Interviewer: The target is a nucleic acid-binding protein from Trichosporonaceae: MLGLARPTLNTAKATLGQRGYAKATLIGRLGAKPEVRQAGNGKSYVTYNLAVPKPPKRNEEGEVVRDEQGYTVRDTNWFTIFNFRPTAAQYMANLEPGTQLMVEASLETRTTPTEAGNVKDLLLREISHQVVSRKKN

The starting nanobody is: EVQLVESGGGLVQPGGSLRLSCAASGGSIYNLRMGWFRQAPGKEREFVAAISGFSGSTAYADSVKGRFTISADNSKNTAYLQMNSLKPEDTAVYYCAKGFGLEYFDWGQGTLVTVSS

Co-folded model of the target and the binder:
């Protein structure tokens, strides 16, 4: 009888042992509308800044710090996300500041050789995003 | 909206020091490159220094190596340029920029540095 050894679990793992994987999931709010930019080769891409709150601040007594309106005070991790899909400007055009997104992004380190030295950067490339909520007035 | 605001420019004598600051708001330096450029009167804008907010790796123009130090404080979303042993030829408007790879796509308004006796 066929032992259906599906290649999904054991076989795929064995054959994929040479592949790398680097992805991040981020949930945060847009700091500004996404911006359409032009690369040096003339192709367009989109960048946007995603604000991801840190845990609430605490004072020296261990109490949660609150603002004048009673909301918790948090520092922010800012991430710039790149979207290189040719159609990105079209489907991102309606995103307004404060829109909450869940973003799946690939992570890539790049070393850029320059006449003045090598600089190693981190590229966060959007794989997909989902609107979680929109800013209310 | 992303804004870059330079500060720390001024008048200084040859051999003196200044520290320039570039504060970013509404955006990130964590996974982007911060750079300093300068433009002297009648000249093209030229590269001075760059730092990766991710790795901390740096690059310097030959004319400033050993005299200028670029740094970043990711917790303050701020990049710095420490300028030592200043010379009259360092006189320029200094611009902070944010970018990736060889491209810089966000620029500050500039801060004037004058090195004169």
């Amino acid at each position: 009888m066929l032992g259906l050894a599906r290649p999904t679990l054991n076989t795929a793992k064995a054959t994929l042992g040479q592949r790398g994987y680097a992805k991040a999931t981020l949930i945060g709010r847009l700091g500004a509308k996404p911006e359409v930019r032009q690369a040096g080769n003339g192709k367009s891409y989109v960048t946007y800044n995603l604000a991801v709150p840190k845990p609430p601040k605490r004072n020296e007594e261990g109490e949660v710090v609150r603002d004048e309106q009673g909301y918790t005070v948090r520092d922010t991790n800012w991430f710039t996300i790149f979207n290189f899909r040719p159609t990105a400007a079209q489907y991102m055009a309606n995103l307004e500041p404060g829109t909450q997104l869940m973003v799946e992004a690939s992570l890539e380190t790049r070393t850029t050789p320059t006449e003045a030295g090598n600089v190693k950067d981190l590229l966060l490339r959007e794989i997909s995003h989902q609107v979680v909520s929109r800013k209310k007035n | 909206e992303v804004q870059l605001v330079e500060s720390g420019g001024g008048l200084v004598q040859p051999g003196g020091s200044l520290r320039l600051s570039c504060a970013a708001s509404g955006g990130s330096i964590y996974n982007l490159r911060m750079g300093w450029f300068r433009q002297a009167p009648g000249k093209e804008r030229e590269f001075v220094a760059a730092i990766s907010g991710f790795s901390g790796s740096t690059a310097y123009a030959d004319s400033v190596k050993g005299r200028f130090t670029i740094s970043a404080d990711n917790s303050k979303n701020t990049a710095y340029l420490q300028m030592n042993s200043l010379k009259p030829e360092d006189t320029a408007v200094y611009y902070c920029a944010k970018g990736f790879g060889l491209e810089y796509f966000d620029w500050g308004q500039g801060t004037l540095v004058t090195v004169s006796s």

Designer: All structures and outcomes here are computed, and none is confirmed by experiment.

Interviewer: Numbering each chain sequentially, what does Gly26Phe/Arg33His do in the binder's CDR1?

Designer: Predicted affinity is higher, and this variant becomes the reference. Phe26 rests against target Trp78, whereas the glycine backbone hydrogen-bonds to target Asn49. His33 gives up arginine's salt bridge with target Asp121 and hydrogen bond to target Thr112, but hydrogen-bonds to Asp121 through both backbone and side chain. Since the replacements come together, neither can take the credit alone.

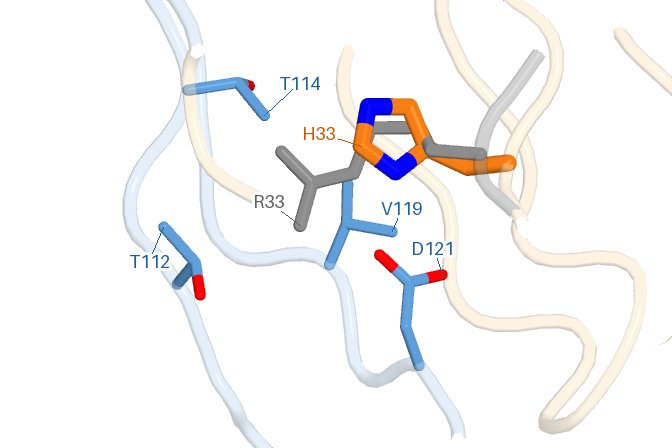
Arg33His beside target Thr112, Val119 and Asp121, with the old side chain gray, the new one orange and target residues blue. The close-ups each come from a single predicted structure, whose polar contacts are dashed; the text counts only contacts that most of the models share.

Interviewer: What about Asn31Thr in the same loop?

Designer: It is predicted to be tolerated, with no gain, so the reference stands. Asn31 hydrogen-bonds to the target backbone at Thr80 and Leu122 and lies against Leu122 and Leu124. Threonine holds only Leu122, through packing and a bond between backbones, which apparently suffices.

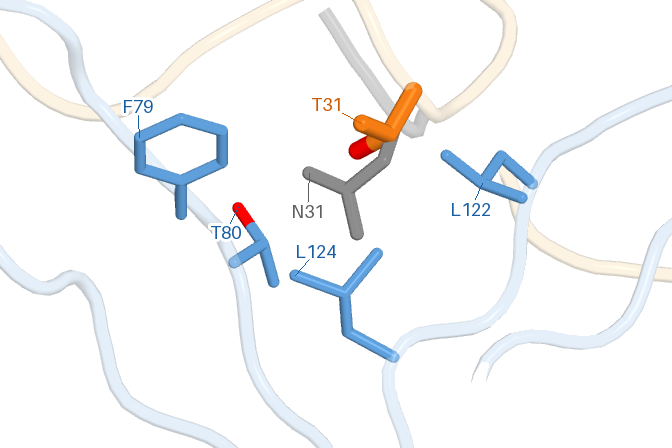
Asn31Thr with target Thr80, Leu122 and Leu124.

Interviewer: And Leu102Val in CDR3?

Designer: Predicted affinity is about the same, and leucine stays. The shorter valine only grazes target Thr112, where leucine sits snugly, suggesting that this contact contributes little.

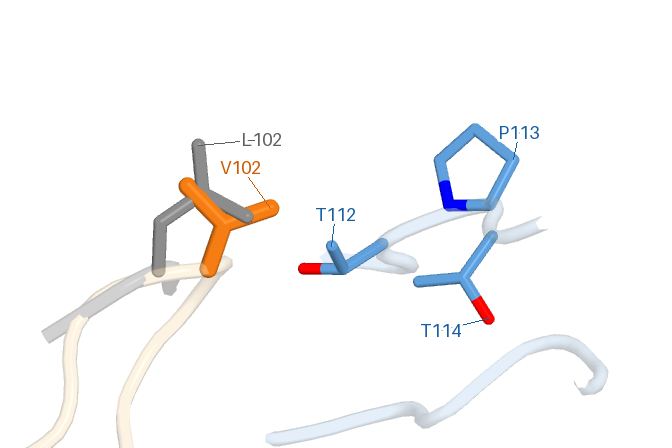
Leu102Val near target Thr112, Pro113 and Thr114.

Interviewer: How does Phe100Met fare, also in CDR3?

Designer: It is predicted to bind worse. The ring nestles among target Phe82, Arg110, Asp121 and Leu123. Methionine keeps all but Arg110, and binder His33 loses its backbone hydrogen bond to Asp121. A broad aromatic face may span this patch better than a flexible chain.

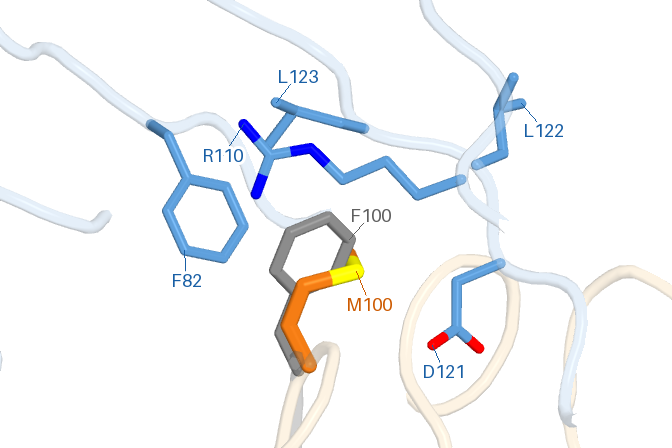
Phe100Met among target Phe82, Arg110, Asp121 and Leu123.

Interviewer: What happens with Tyr104Arg, further along CDR3?

Designer: The calculation strongly disfavors it. Tyr104 has no consistent contact with the target, and the variant cannot be placed reliably, so contacts do not explain the drop. The tyrosine might support the loop's shape.

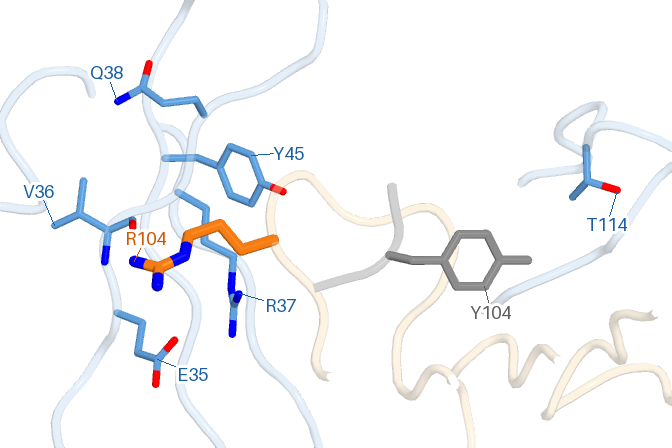
Tyr104Arg laid onto the earlier design's pose, near target Glu35, Arg37 and Tyr45.

Interviewer: And Lys98Glu/Phe100Ile, both in CDR3?

Designer: Predicted affinity is lower. Lys98 only brushes target Asn49, and glutamate finds no lasting partner. Isoleucine, like methionine, misses target Arg110, and the backbone bond from binder His33 to target Asp121 disappears again. That resemblance points toward the missing ring, although the charge reversal may contribute.

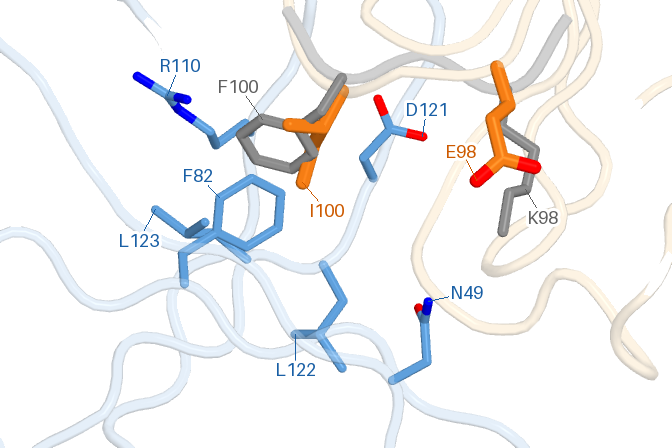
Lys98Glu/Phe100Ile with target Asn49, Phe82, Arg110 and Asp121.

Interviewer: What does Gly27Phe do in CDR1?

Designer: The calculation is indifferent, so glycine stays. Both residues merely skim target Asn49 and Trp78, with phenylalanine also grazing Thr80. Elsewhere, changes may offset one another: the backbone of binder Phe26 gains a hydrogen bond to Asn49, for instance, while binder Asn31 loses its bond to target Leu122.

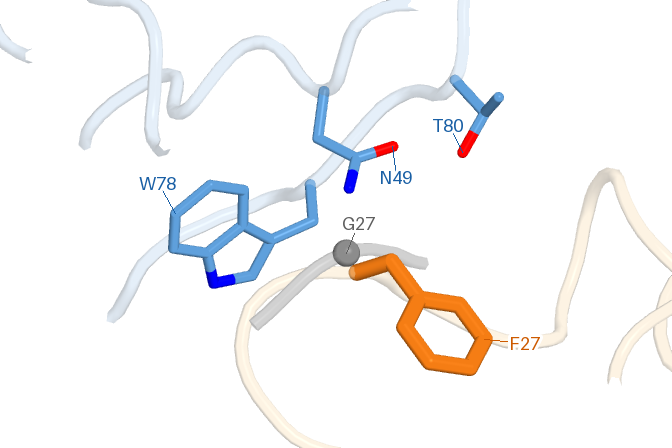
Gly27Phe beside target Asn49, Trp78 and Thr80.

Interviewer: How about Leu102Gly?

Designer: It is predicted to bind about as well, and is not carried forward. Glycine scarcely reaches target Thr112 and Pro113, while binder His33 and Phe47 settle against target Thr112 and Thr114, respectively. Together with valine, this suggests that the leucine side chain is dispensable.

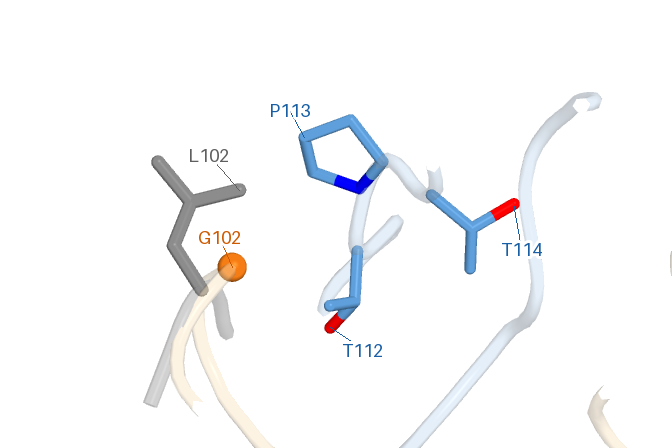
Leu102Gly near target Thr112, Pro113 and Thr114.

Interviewer: And Phe100Lys?

Designer: That replacement is predicted to be damaging. Lysine still lies against target Phe82, but loses the packing with Asp121 and Leu123 and brings a positive charge near Arg110. Repulsion plausibly adds to the cost of removing the ring, so Phe100 remains.

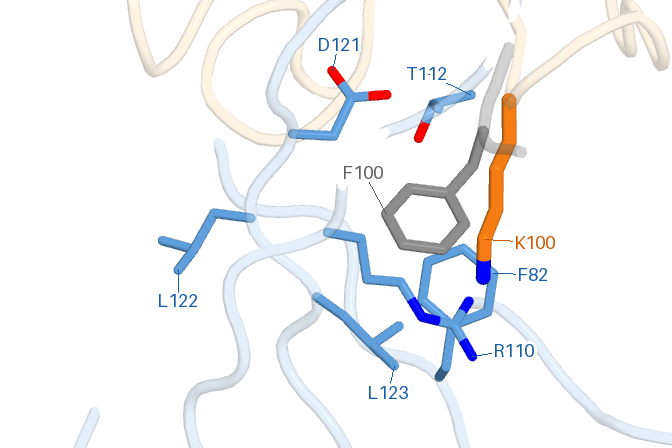
Phe100Lys among target Phe82, Arg110, Asp121 and Leu123.

Interviewer: Back in CDR1, what about Asn31Ser?

Designer: Predicted affinity is lower. Serine loses asparagine's hydrogen bonds and makes only glancing contact with target Phe79, Thr80 and Leu122. Since threonine is tolerated, the position seems to need enough bulk to stay engaged with Leu122.

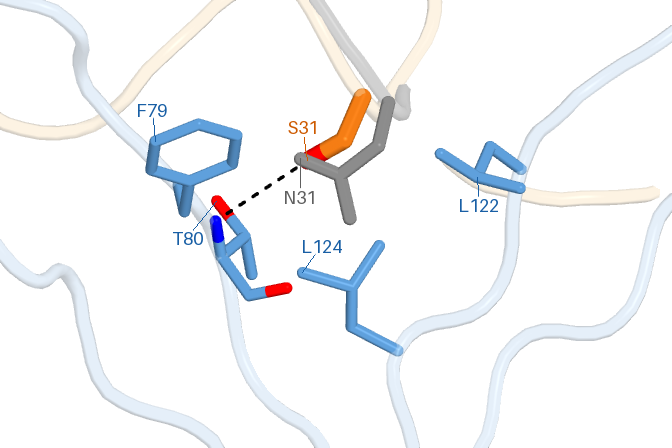
Asn31Ser with target Phe79, Thr80 and Leu122.

Interviewer: What comes of Ser28Asn/Leu32Trp in that loop?

Designer: It is predicted to bind far worse. In the reference, Ser28 hydrogen-bonds to the backbone of target Trp78, and Leu32 fits against target Thr80 and Phe82. The variant has no dependable binding arrangement to inspect. Tryptophan may be too bulky here, but the replacements are not tested separately.

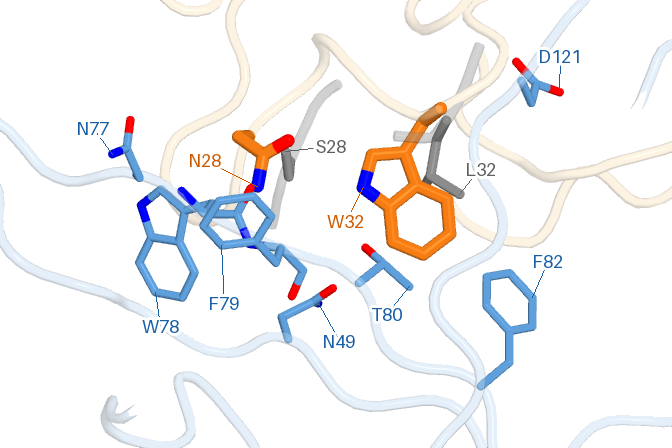
Ser28Asn/Leu32Trp laid onto the earlier design's pose, with target Trp78, Thr80 and Phe82.

Interviewer: And Gly27Arg?

Designer: It is disfavored by the calculation. Arginine leans on target Trp78, which glycine hardly reaches. However, binder Asp106 loses its salt bridge with target Arg37, and binder His33 its backbone bond to target Asp121. Phenylalanine is tolerated here, so charge seems a likelier cause than size.

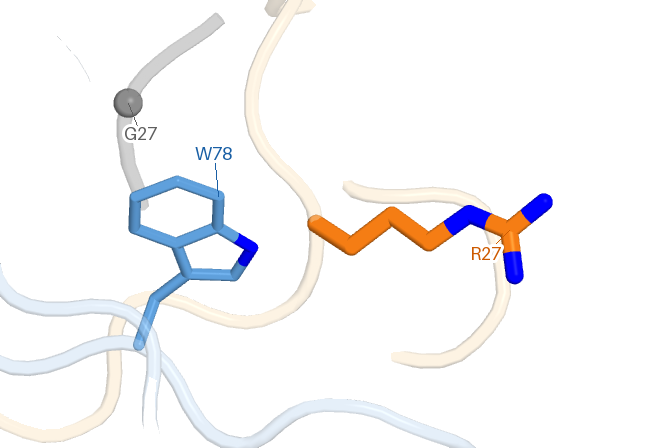
Gly27Arg beside target Trp78, with the old binder laid onto the new pose.

Interviewer: What does Ser28Gly do?

Designer: It is predicted to be advantageous and joins the reference. Serine's hydrogen bond and its packing with target Trp78 and Phe79 give way to a faint touch on Trp78. Those losses do not explain the gain, though the loop may sit more comfortably without serine's interactions.

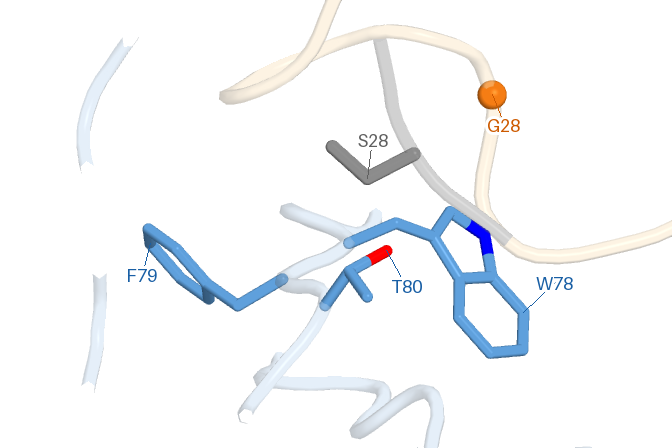
Ser28Gly near target Trp78, Phe79 and Thr80.

Interviewer: How does Leu32Gly compare with that reference?

Designer: Predicted affinity is essentially unchanged, and leucine is retained. Glycine gives up the packing with target Thr80 and Phe82, and some contacts elsewhere go too. Meanwhile, binder Asn31 closes against Thr80 and the backbone of binder Gly101 hydrogen-bonds to target Asp121, which may compensate.

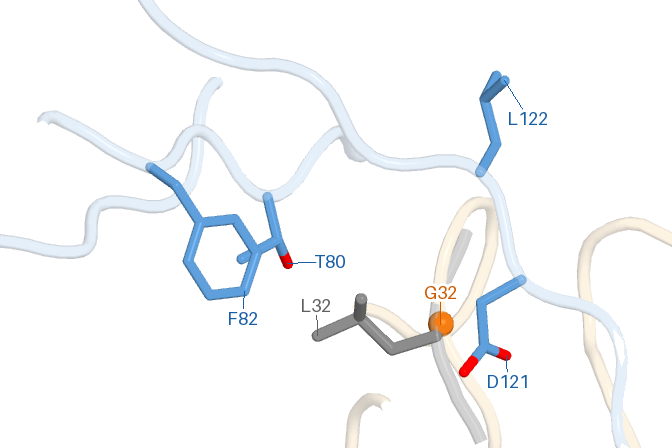
Leu32Gly with target Thr80, Phe82 and Asp121.

Interviewer: What about Ser55Ala in CDR2?

Designer: The calculation favors it, making this the reference. Alanine stays against target Lys120 without serine's hydrogen bond to that backbone. Binder Ser52 now also presses against Lys120, and the backbone of binder Gly101 bonds to target Asp121, while the bonds from Ser52 to Asp121 and from binder Ser57 to Lys120 vanish. A methyl group may suit the hydrocarbon part of lysine better than a hydroxyl does.

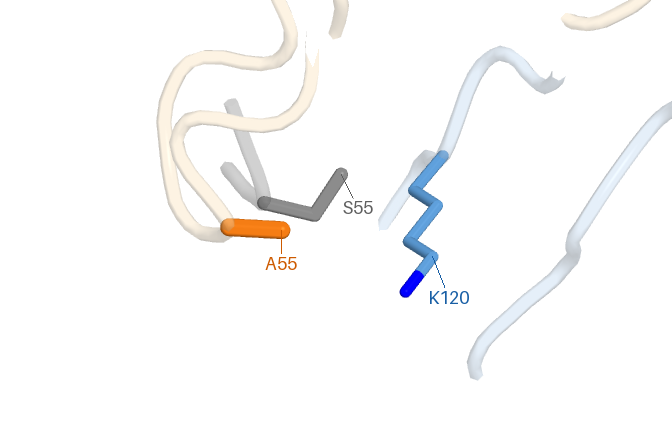
Ser55Ala beside target Lys120.

Interviewer: And Tyr30Glu/Ser52Thr, across CDR1 and CDR2?

Designer: The pair is predicted to bind worse. Tyr30 rests on target Phe79, while glutamate also reaches target Asn77 and Trp78, with a backbone bond to the latter. Thr52 keeps serine's contacts with target Lys120 and adds Val119. Binder Phe54 loses its packing with target Asp121, but the contacts offer no clear explanation. Partly burying a charge could be costly, although either replacement may be responsible.

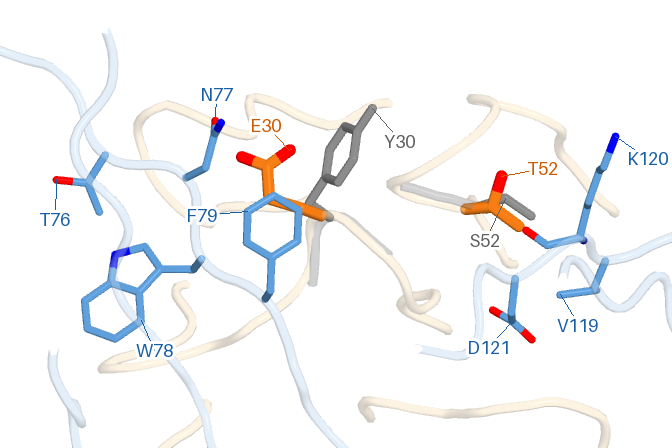
Tyr30Glu/Ser52Thr with target Asn77, Trp78, Phe79, Val119 and Lys120.

Interviewer: What happens with Gly28Leu in CDR1?

Designer: Predicted affinity is higher, and leucine is carried forward. Like glycine, it only grazes target Trp78, so the benefit is probably indirect. Binder Phe26 gains contact with target Ala32 and switches its backbone hydrogen bond from target Asn49 to Trp78, while binder Ile29 settles onto target Phe79. That both glycine and leucine improve on serine suggests an effect on how the loop sits.

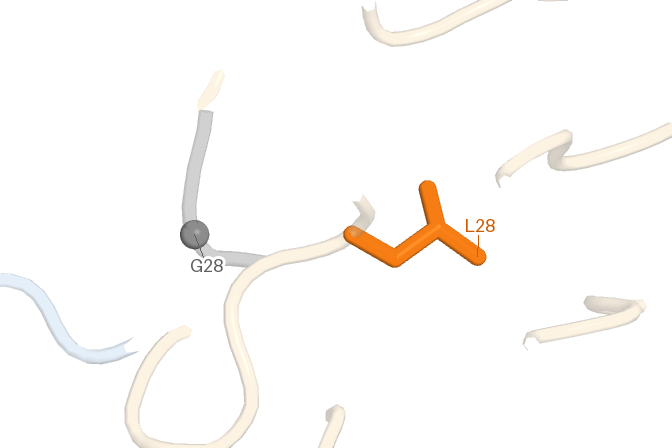
Gly28Leu with the old binder laid onto the new pose and no target residue close enough to draw.

Interviewer: Which design comes out best overall?

Designer: The one carrying Gly26Phe/Ser28Leu/Arg33His/Ser55Ala, which has a confidently modelled interface and is predicted to bind far better than the start: EVQLVESGGGLVQPGGSLRLSCAASFGLIYNLHMGWFRQAPGKEREFVAAISGFAGSTAYADSVKGRFTISADNSKNTAYLQMNSLKPEDTAVYYCAKGFGLEYFDWGQGTLVTVSS

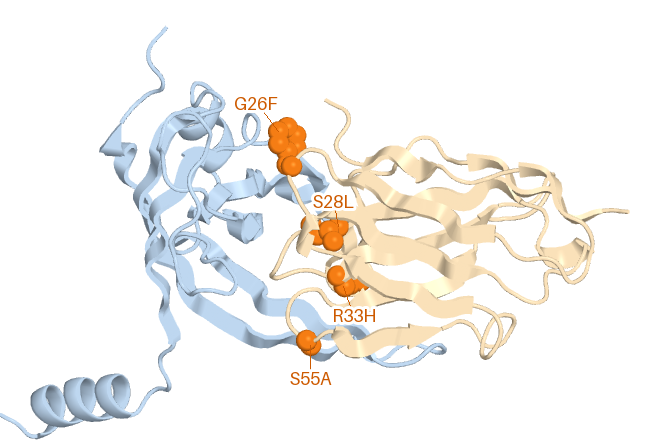
The whole final complex, with the target pale blue, the binder pale orange and side chains that differ from the start as orange spheres.

Interviewer: What does this target want from a binder?

Designer: The predictions favor packing and backbone hydrogen bonds along the target strands around Trp78 to Phe82 and Val119 to Leu124. In CDR3, they favor aromatic Phe100 against target Phe82, Arg110, Asp121 and Leu123. In CDR1, they favor asparagine or threonine at 31 to hold target Leu122, and the combination of Phe26 on target Trp78 with His33 bonded to target Asp121. Leucine at binder position 28 appears to help its neighbors settle, and a small nonpolar alanine at 55 suits target Lys120. Binder positions 32 and 102 each tolerate losing their side chain.

In the binder, the predictions argue against removing the ring at 100, placing serine at 31, or putting arginine at 27 or 104. They also disfavor Ser28Asn/Leu32Trp and Tyr30Glu/Ser52Thr as pairs, the latter despite its added contacts.